The target was BGP75_09550, a UPF0102 family protein from Oceanospirillales. The site lay along a helical stretch from Lys72 to Arg84, bordered by the strand residues Cys93 and Phe95 and by loop residues including Met33, Gln89 and Pro118.

The target's sequence was: MSRQHGNAIEQQALDYLSRQGLKLVTRNFNTKMGEIDLIMQDGKTLVFVEVRYRKSPLFGNSAESVTWRKQKKLTLTAEFFLQRNSQMQNYPCRFDVIACSPGKNTADINWIKNAFQP

The binder was a nanobody, and it began as: EVQLVESGGGLVQPGGSLRLSCAASGRTFSDYSMGWFRQAPGQEREFVALILRDGSVIDYSDSAKGRFTISRDNAKNTVYLQMNSLKPEDTGVYFCAANTLLGGRKRYWGQGTQVTVSS

Predicted starting complex, target first:
């Protein structure tokens, strides 16, 4: 997926979540060990979002599952974020996936809340 | 639950060194990412240093870079902050913090240890 295509897909995921009432905290949060595509706030809950794109649906719907290795990296990156941002130290947290696939005019979006629990 | 006890604070002259320790009691110290924060009188508590629970990432505030070193010893359930080249602006109460997302969000603070840097 090209960088411009990936940016467009991420923007569509952000726009979708914003329409659902979530507020953006930051995007493309990077550490040495990993990155989180979107950090959103759903009320007082911090939502760490992985955005995925598949050209077509595949067996086992891998866009909905996050590998153990990726879960570990996302969890550590989220812990880094929380340590640096002490004002959010008491917020509940969850990990969501936005699974995108080709659609008519924009991507079809499948929002998977609590995609995994660390 | 985890209890954190800081030690090693004291009075030191500018340019001096101190080593802070944070001893953790309770289960599963290795499940927690650890950090150091400080608070000067009349100011908000500020980030100083962090070390992730697996040791993969260490980070520092701009004021700590090059002078402070965070480390952890999971066998002793302890995190350390080596502070060198101390300045009067480093004066404050230093707090240890433990954080994990494993099994739900958990965060704990120690009661702090005083560091005073004065000539």
């Amino acid at each position: 997926m090209s960088r411009q295509h990936g940016n467009a897909i991420e923007q569509q995921a952000l726009d979708y979540l914003s329409r659902q009432g979530l507020k953006l905290v930051t995007r493309n949060f990077n550490t040495k060990m990993g990155e989180i595509d979107l950090i959103m706030q759903d009320g007082k809950t911090l939502v760490f979002v992985e955005v995925r794109y598949r050209k077509s649906p595949l067996f086992g719907n891998s866009a909905e599952s996050v590998t153990w290795r990726k879960q570990k990296k996302l969890t550590l990156t989220a812990e880094f974020f929380l340590q640096r941002n002490s004002q959010m130290q008491n917020y509940p947290c969850r990990f969501d996936v936005i699974a995108c696939s080709p659609g008519k005019n924009t991507a079809d979006i499948n929002w998977i809340k609590n995609a995994f629990q660390p | 639950e985890v209890q954190l006890v800081e030690s090693g604070g004291g009075l030191v002259q500018p340019g001096g060194s101190l080593r802070l320790s944070c001893a953790a009691s309770g289960r599963t110290f290795s499940d927690y990412s650890m950090g150091w924060f400080r608070q000067a009188p009349g100011q908000e508590r500020e980030f100083v240093a962090l070390i992730l629970r697996d040791g993969s990432v260490i980070d520092y505030s701009d004021s700590a870079k090059g002078r402070f070193t965070i480390s952890r010893d999971n066998a002793k359930n302890t995190v350390y902050l080596q502070m060198n080249s101390l300045k009067p602006e480093d004066t404050g109460v230093y707090f240890c913090a433990a954080n994990t997302l494993l099994g739900g969000r958990k965060r704990y603070w120690g009661q702090g240890t005083q560091v005073t840097v004065s000539s």

All the structures and binding effects here were computed, and none was measured. Numbering runs sequentially along each chain, with no antibody scheme. Each design was built on the best one so far, the template, and compared with it. Substitutions always refer to the binder.

Under L50Y/N99R/L101N/L102T, predicted affinity for the target fell sharply. The design could not be placed reliably, so we have only the old contacts to reason from. In CDR2, Leu50 had rested against the target's Phe80, Gln83 and Arg84. In CDR3, Asn99 had met the target's Gln83, Leu102 its Pro118, and Leu101 a largely nonpolar patch including Ala78, Leu82, Cys93 and Phe95. Polar asparagine probably suited that patch badly, though no single substitution could be blamed.

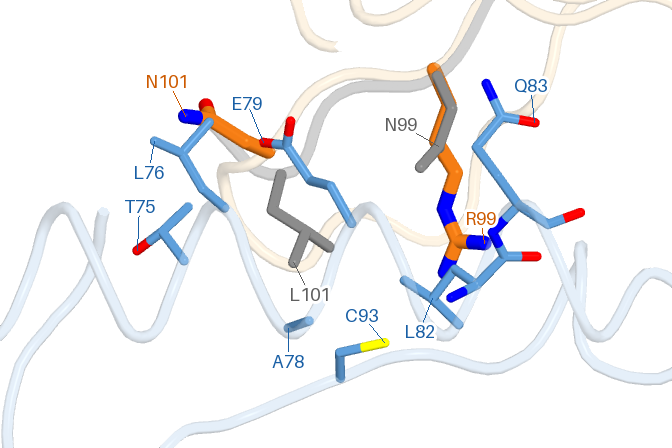
L101N and N99R laid onto the template's pose near target Ala78, Glu79, Leu82 and Gln83, with old side chains gray, new ones orange and target residues blue. Each close-up shows one of several predicted models, with close polar atoms joined by dashes; the discussion ignores those that don't recur across predictions.

Relative to the template, R53Y/I58T/N99L/R107F made the nanobody a poorer predicted binder. In CDR2, Tyr53 gave up arginine's salt bridge to the target's Glu79 and hydrogen-bonded to its Lys72, while Thr58 gained a backbone hydrogen bond with its Lys32. In CDR3, Leu99 covered more of the helix, and Phe107 stayed against the target's Gln89 but lost a hydrogen bond to its Leu82 backbone. The missing salt bridge was one plausible cost.

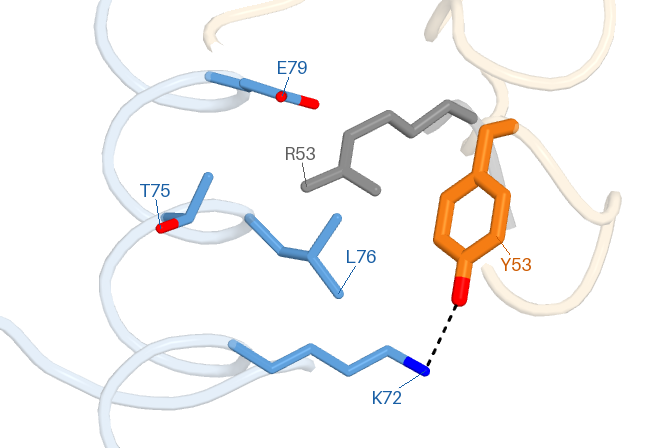
R53Y beside target Lys72, Thr75, Leu76 and Glu79.

With L50Y/V57Y/R105I/R107K, modelled binding deteriorated greatly. No dependable complex emerged. The binder's Leu50 and Val57 had both touched the target's Phe80, where two tyrosines may have been too bulky. Isoleucine at 105 also could not reproduce arginine's hydrogen bonds to the target backbone at Met88, Gln89 and Tyr91, but these effects could not be separated.

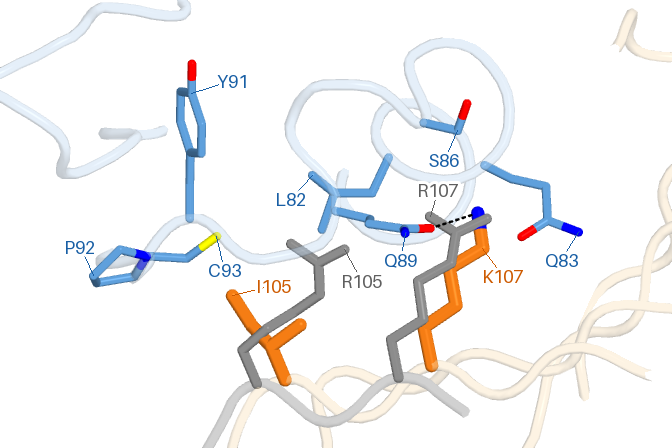
R105I and R107K near target Leu82, Gln89 and Tyr91.

Under L102M, expected affinity dropped steeply. The binder's Leu102 had leaned on the target's Pro118, and with methionine the binding position became uncertain. That contact does not explain so large an effect from so mild a substitution.

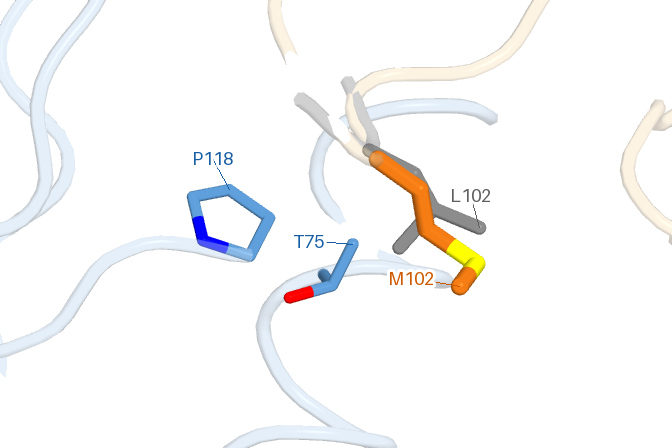
L102M with target Thr75 and Pro118.

Against the template, S33T/G35N/L101N/R105Y gave a much poorer predicted binder. Its placement was unresolved. In CDR1, Ser33 had hydrogen-bonded to the target's Glu79 and Gly35 had grazed its Gln83, so larger residues may have crowded the helix. CDR3 meanwhile lost Leu101's nonpolar contacts and the arginine at 105, leaving several possible causes.

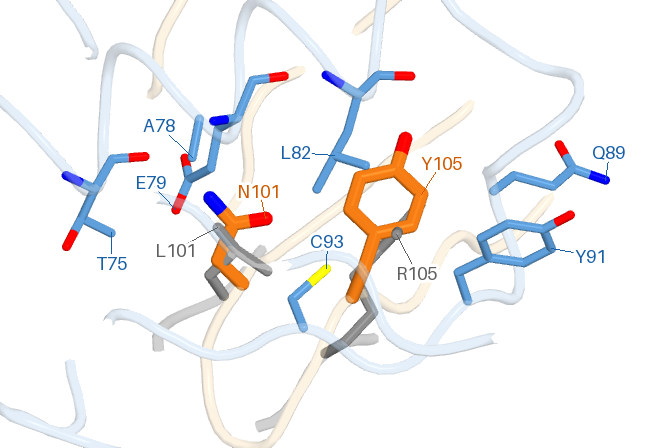
L101N and R105Y laid onto the template's pose near target Ala78, Leu82, Gln89 and Tyr91.

For L50I/V57G, computed binding deteriorated. The binder's Ile50 kept the target's Phe80 and Gln83 but no longer reached its Arg84. Gly57, lacking a side chain, let go of the target's Phe80 and only brushed its Met33. A hydrogen bond from the binder's Gly103 to the target's Pro118 also vanished. Thinner nonpolar cover around that phenylalanine probably contributed.

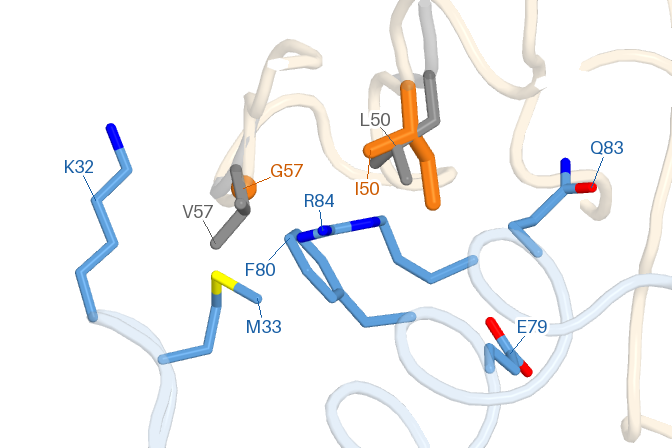
L50I and V57G around target Met33, Phe80, Gln83 and Arg84.

Under L101Y, predicted affinity went down a long way. The model could not settle on a complex. Because this substitution came alone, it suggested that the patch formed by the target's Ala78, Leu82, Cys93 and Phe95 fitted leucine closely and had little room for a ring bearing a hydroxyl.

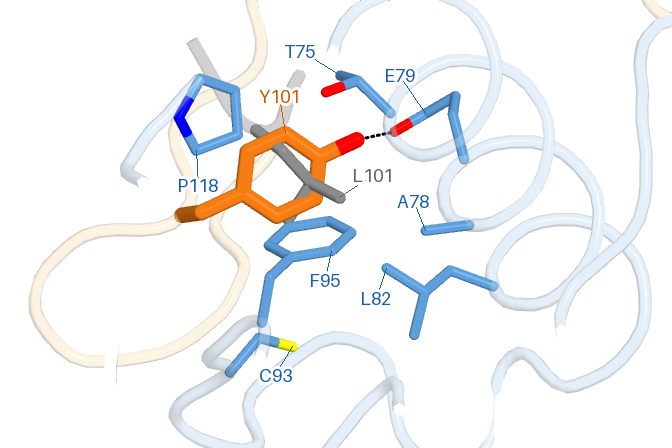
L101Y among target Ala78, Leu82, Cys93 and Phe95.

Compared with the template, R53M made the nanobody a far weaker predicted binder. No trustworthy arrangement was found. The binder's Arg53 had lain along the target's Leu76 and paired with its Glu79. Methionine offers a similar flexible chain without the charge, so the salt bridge appeared to matter, consistent with the earlier design containing tyrosine here.

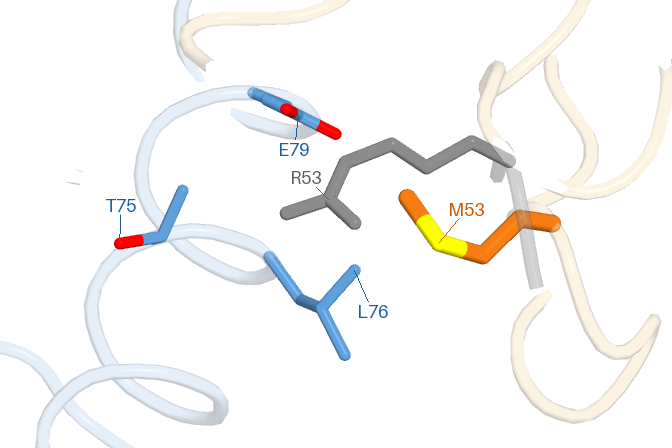
R53M beside target Thr75, Leu76 and Glu79.

With N99V, modelled binding improved. The binder's Asn99 had touched only the target's Gln83, whereas valine reached its Leu82 too. Nearby, the binder's Arg105 gained contact with the target's Asn90 and Tyr91. A nonpolar side chain probably suited this spot better than an amide with no hydrogen-bonding partner on the target. This design became the template.

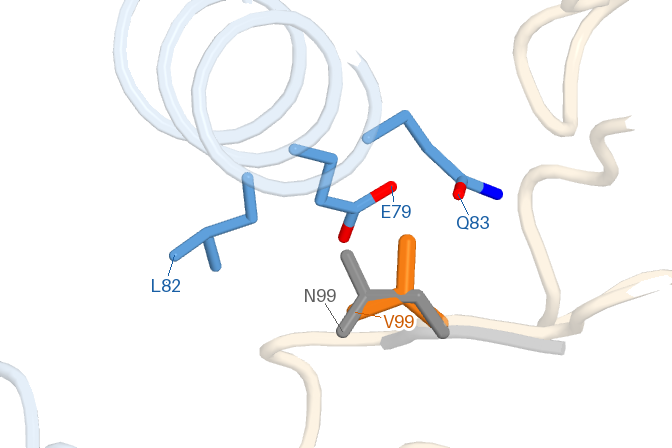
N99V facing target Glu79, Leu82 and Gln83.

Under V99L/R107F, predicted affinity went up. The binder's longer Leu99 added contact with the target's Glu79. Phe107 surrendered arginine's hydrogen bonds to the target's Leu82 and Gln83 but remained against its Gln89, so nonpolar contact apparently made up for them. Both new residues had appeared in the design with R53Y/I58T, which pointed to that pair as the likelier source of the earlier loss. Leu99 and Phe107 entered the template.

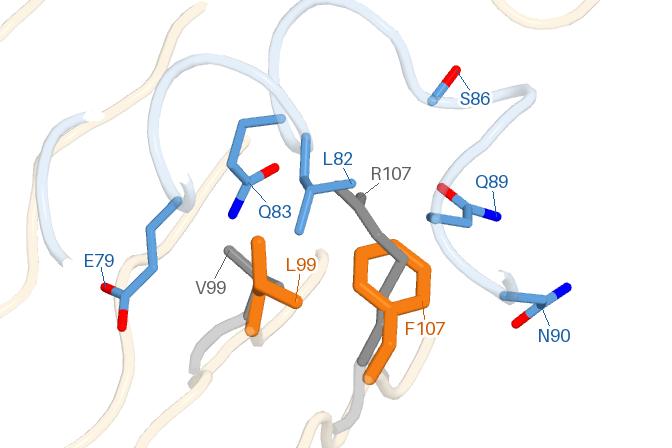
V99L and R107F near target Glu79, Leu82, Gln83 and Gln89.

Relative to this template, L52I/S56D/L99V/R105L made the nanobody a better predicted binder. In CDR2, Ile52 kept the target's Leu76 and Phe80 and added its Met33, while Asp56 made no lasting contact. Position 99, valine again, touched only the target's Gln83. Leu105 exchanged arginine's hydrogen bonds to the target backbone for contact with its Leu82 and Cys93, and the binder's Phe107 now reached that leucine too. Fuller cover of nonpolar surface may explain the gain, though no substitution was isolated. All four were carried forward.

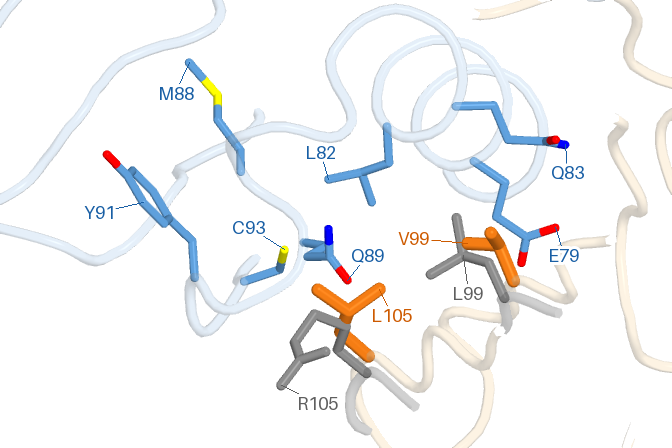
R105L and L99V near target Leu82, Gln83, Gln89 and Cys93.

For L102Y, expected binding deteriorated. Tyrosine sat against the target's Pro118 as leucine had, and the binder's Leu101 also picked up that proline, so the contacts did not account for the decline. As with methionine, the position seemed to prefer leucine.

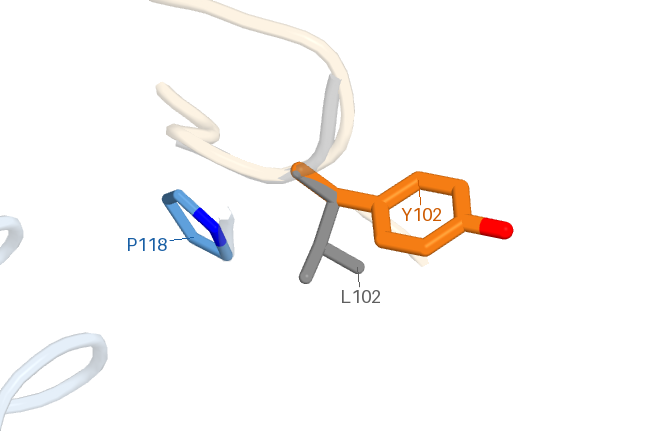
L102Y next to target Pro118.

Under S33G, computed affinity fell markedly. Removing the binder's serine hydroxyl removed its hydrogen bond to the target's Glu79. Glycine made a backbone hydrogen bond to the target's Gln83, but the binder's Gly35 lost its own, and Gly103 lost its bond to the target's Pro118. The serine probably helped hold the binder in register on the helix.

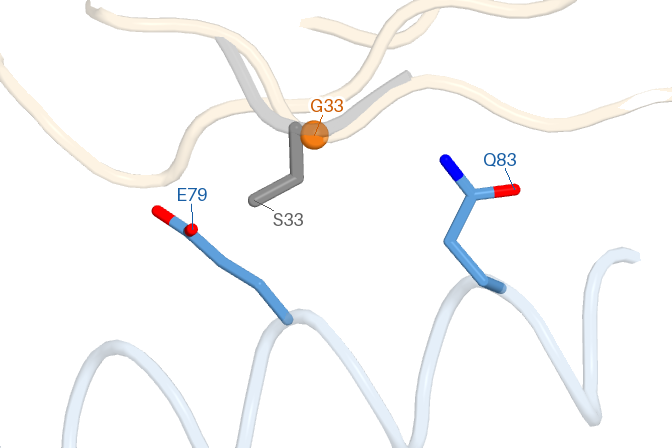
S33G with target Glu79 and Gln83.

Against the template, I52N/T100N produced a much poorer predicted binder. Its position could not be established. The binder's Ile52 had bridged the target's Met33, Leu76 and Phe80, whereas Thr100 had only skimmed its Glu79. An amide among those hydrophobic side chains was the likelier problem, although it was not tested alone.

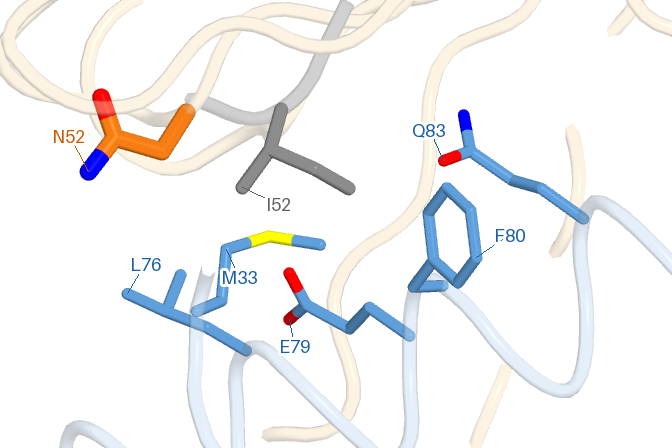
I52N amid target Met33, Leu76 and Phe80.

With I52T/L101P, modelled binding deteriorated severely. There was no reliable complex to inspect. Threonine made the binder's position 52 smaller and more polar. Proline at 101 removed leucine's reach toward the target's Cys93 and Phe95, and it lacks the backbone NH that probably bonded to the target's Glu79. Either substitution could have been responsible.

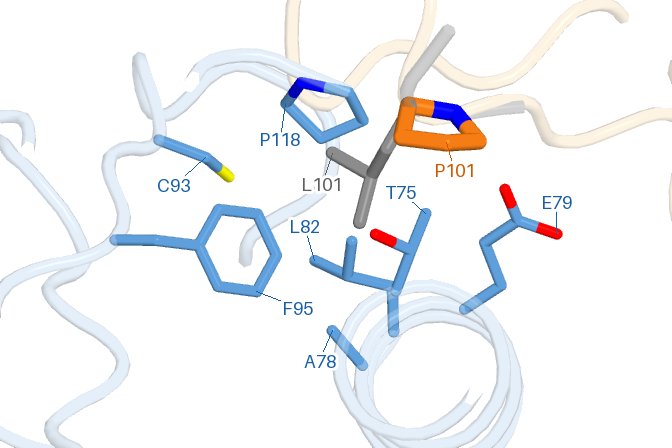
L101P laid onto the template's pose near target Glu79, Leu82, Cys93 and Phe95.

Under S33H/G35T, predicted affinity went down. The binder's His33 still hydrogen-bonded to the target's Glu79, and Thr35 to its Gln83. Yet the binder's Ile52 lost the target's Leu76 and Phe80, and framework Phe37 lost its Gln83. The larger side chains may have nudged the binder off the helix, so keeping the hydrogen bonds was apparently not enough.

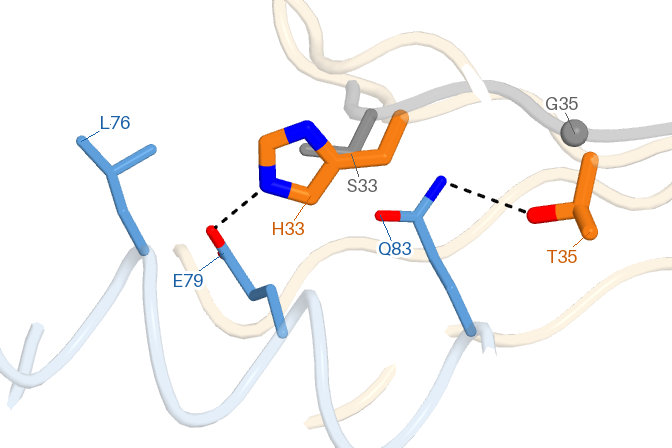
S33H and G35T facing target Leu76, Glu79 and Gln83.

Relative to the template, L101R/G103L made the nanobody a far poorer predicted binder. Its binding mode was left undefined. Arginine brought a charge to the binder position that had filled the nonpolar patch. Leucine replaced the binder's Gly103, whose flexibility may have allowed its backbone hydrogen bond with the target's Pro118. Their separate effects remained unknown.

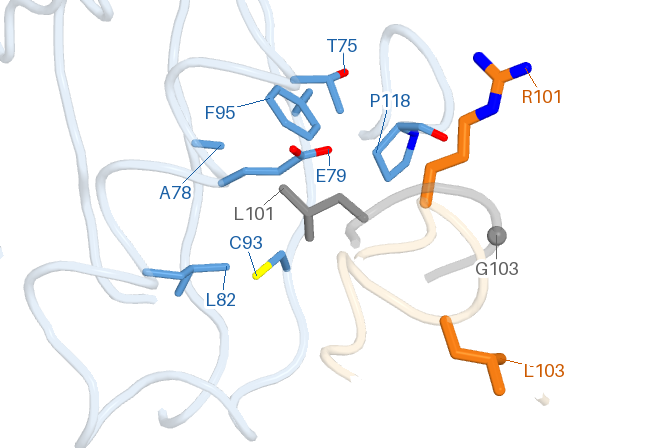
L101R and G103L near target Leu82, Cys93, Phe95 and Pro118.

The best design overall therefore carried L52I/S56D/N99V/R105L/R107F. It was predicted to bind far better than the start, with a confidently modelled interface.

Its sequence was: EVQLVESGGGLVQPGGSLRLSCAASGRTFSDYSMGWFRQAPGQEREFVALIIRDGDVIDYSDSAKGRFTISRDNAKNTVYLQMNSLKPEDTGVYFCAAVTLLGGLKFYWGQGTQVTVSS

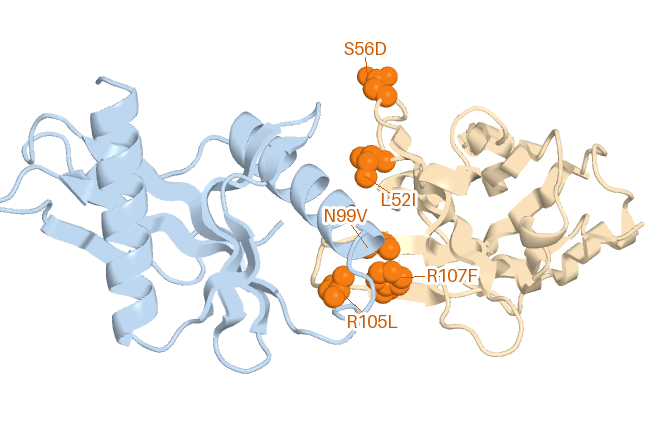
The whole final complex, with the target pale blue, the binder pale orange and side chains that differ from the start as orange spheres.

So what did this target want? The predictions favored nonpolar side chains on two patches. Around the target's Leu82, Cys93 and Phe95, that meant the binder's Leu101, supported by valine or leucine at 99, Leu105 and Phe107. Around the target's Met33, Leu76 and Phe80, it meant the binder's Leu50, Ile52 and Val57. The support for positions 50, 52, 57, 105 and 107 came from combined substitutions.

Between the patches, the predictions favored meeting the target's Glu79 with a positive charge from the binder's Arg53 and a small hydroxyl from its Ser33. The binder's Asp54 and Asp59 also formed salt bridges with the target's Lys72 and Arg84, though neither was varied. Beside the target's Pro118, the preferred binder residues were Leu102 and Gly103.

What the predictions disfavored was replacing the binder's Leu101 or Leu102, or removing the charge at 53 or the hydroxyl at 33. More tentatively, they also disfavored polar residues at 52 and added bulk at 33 and 35, where the binder lay close against the helix.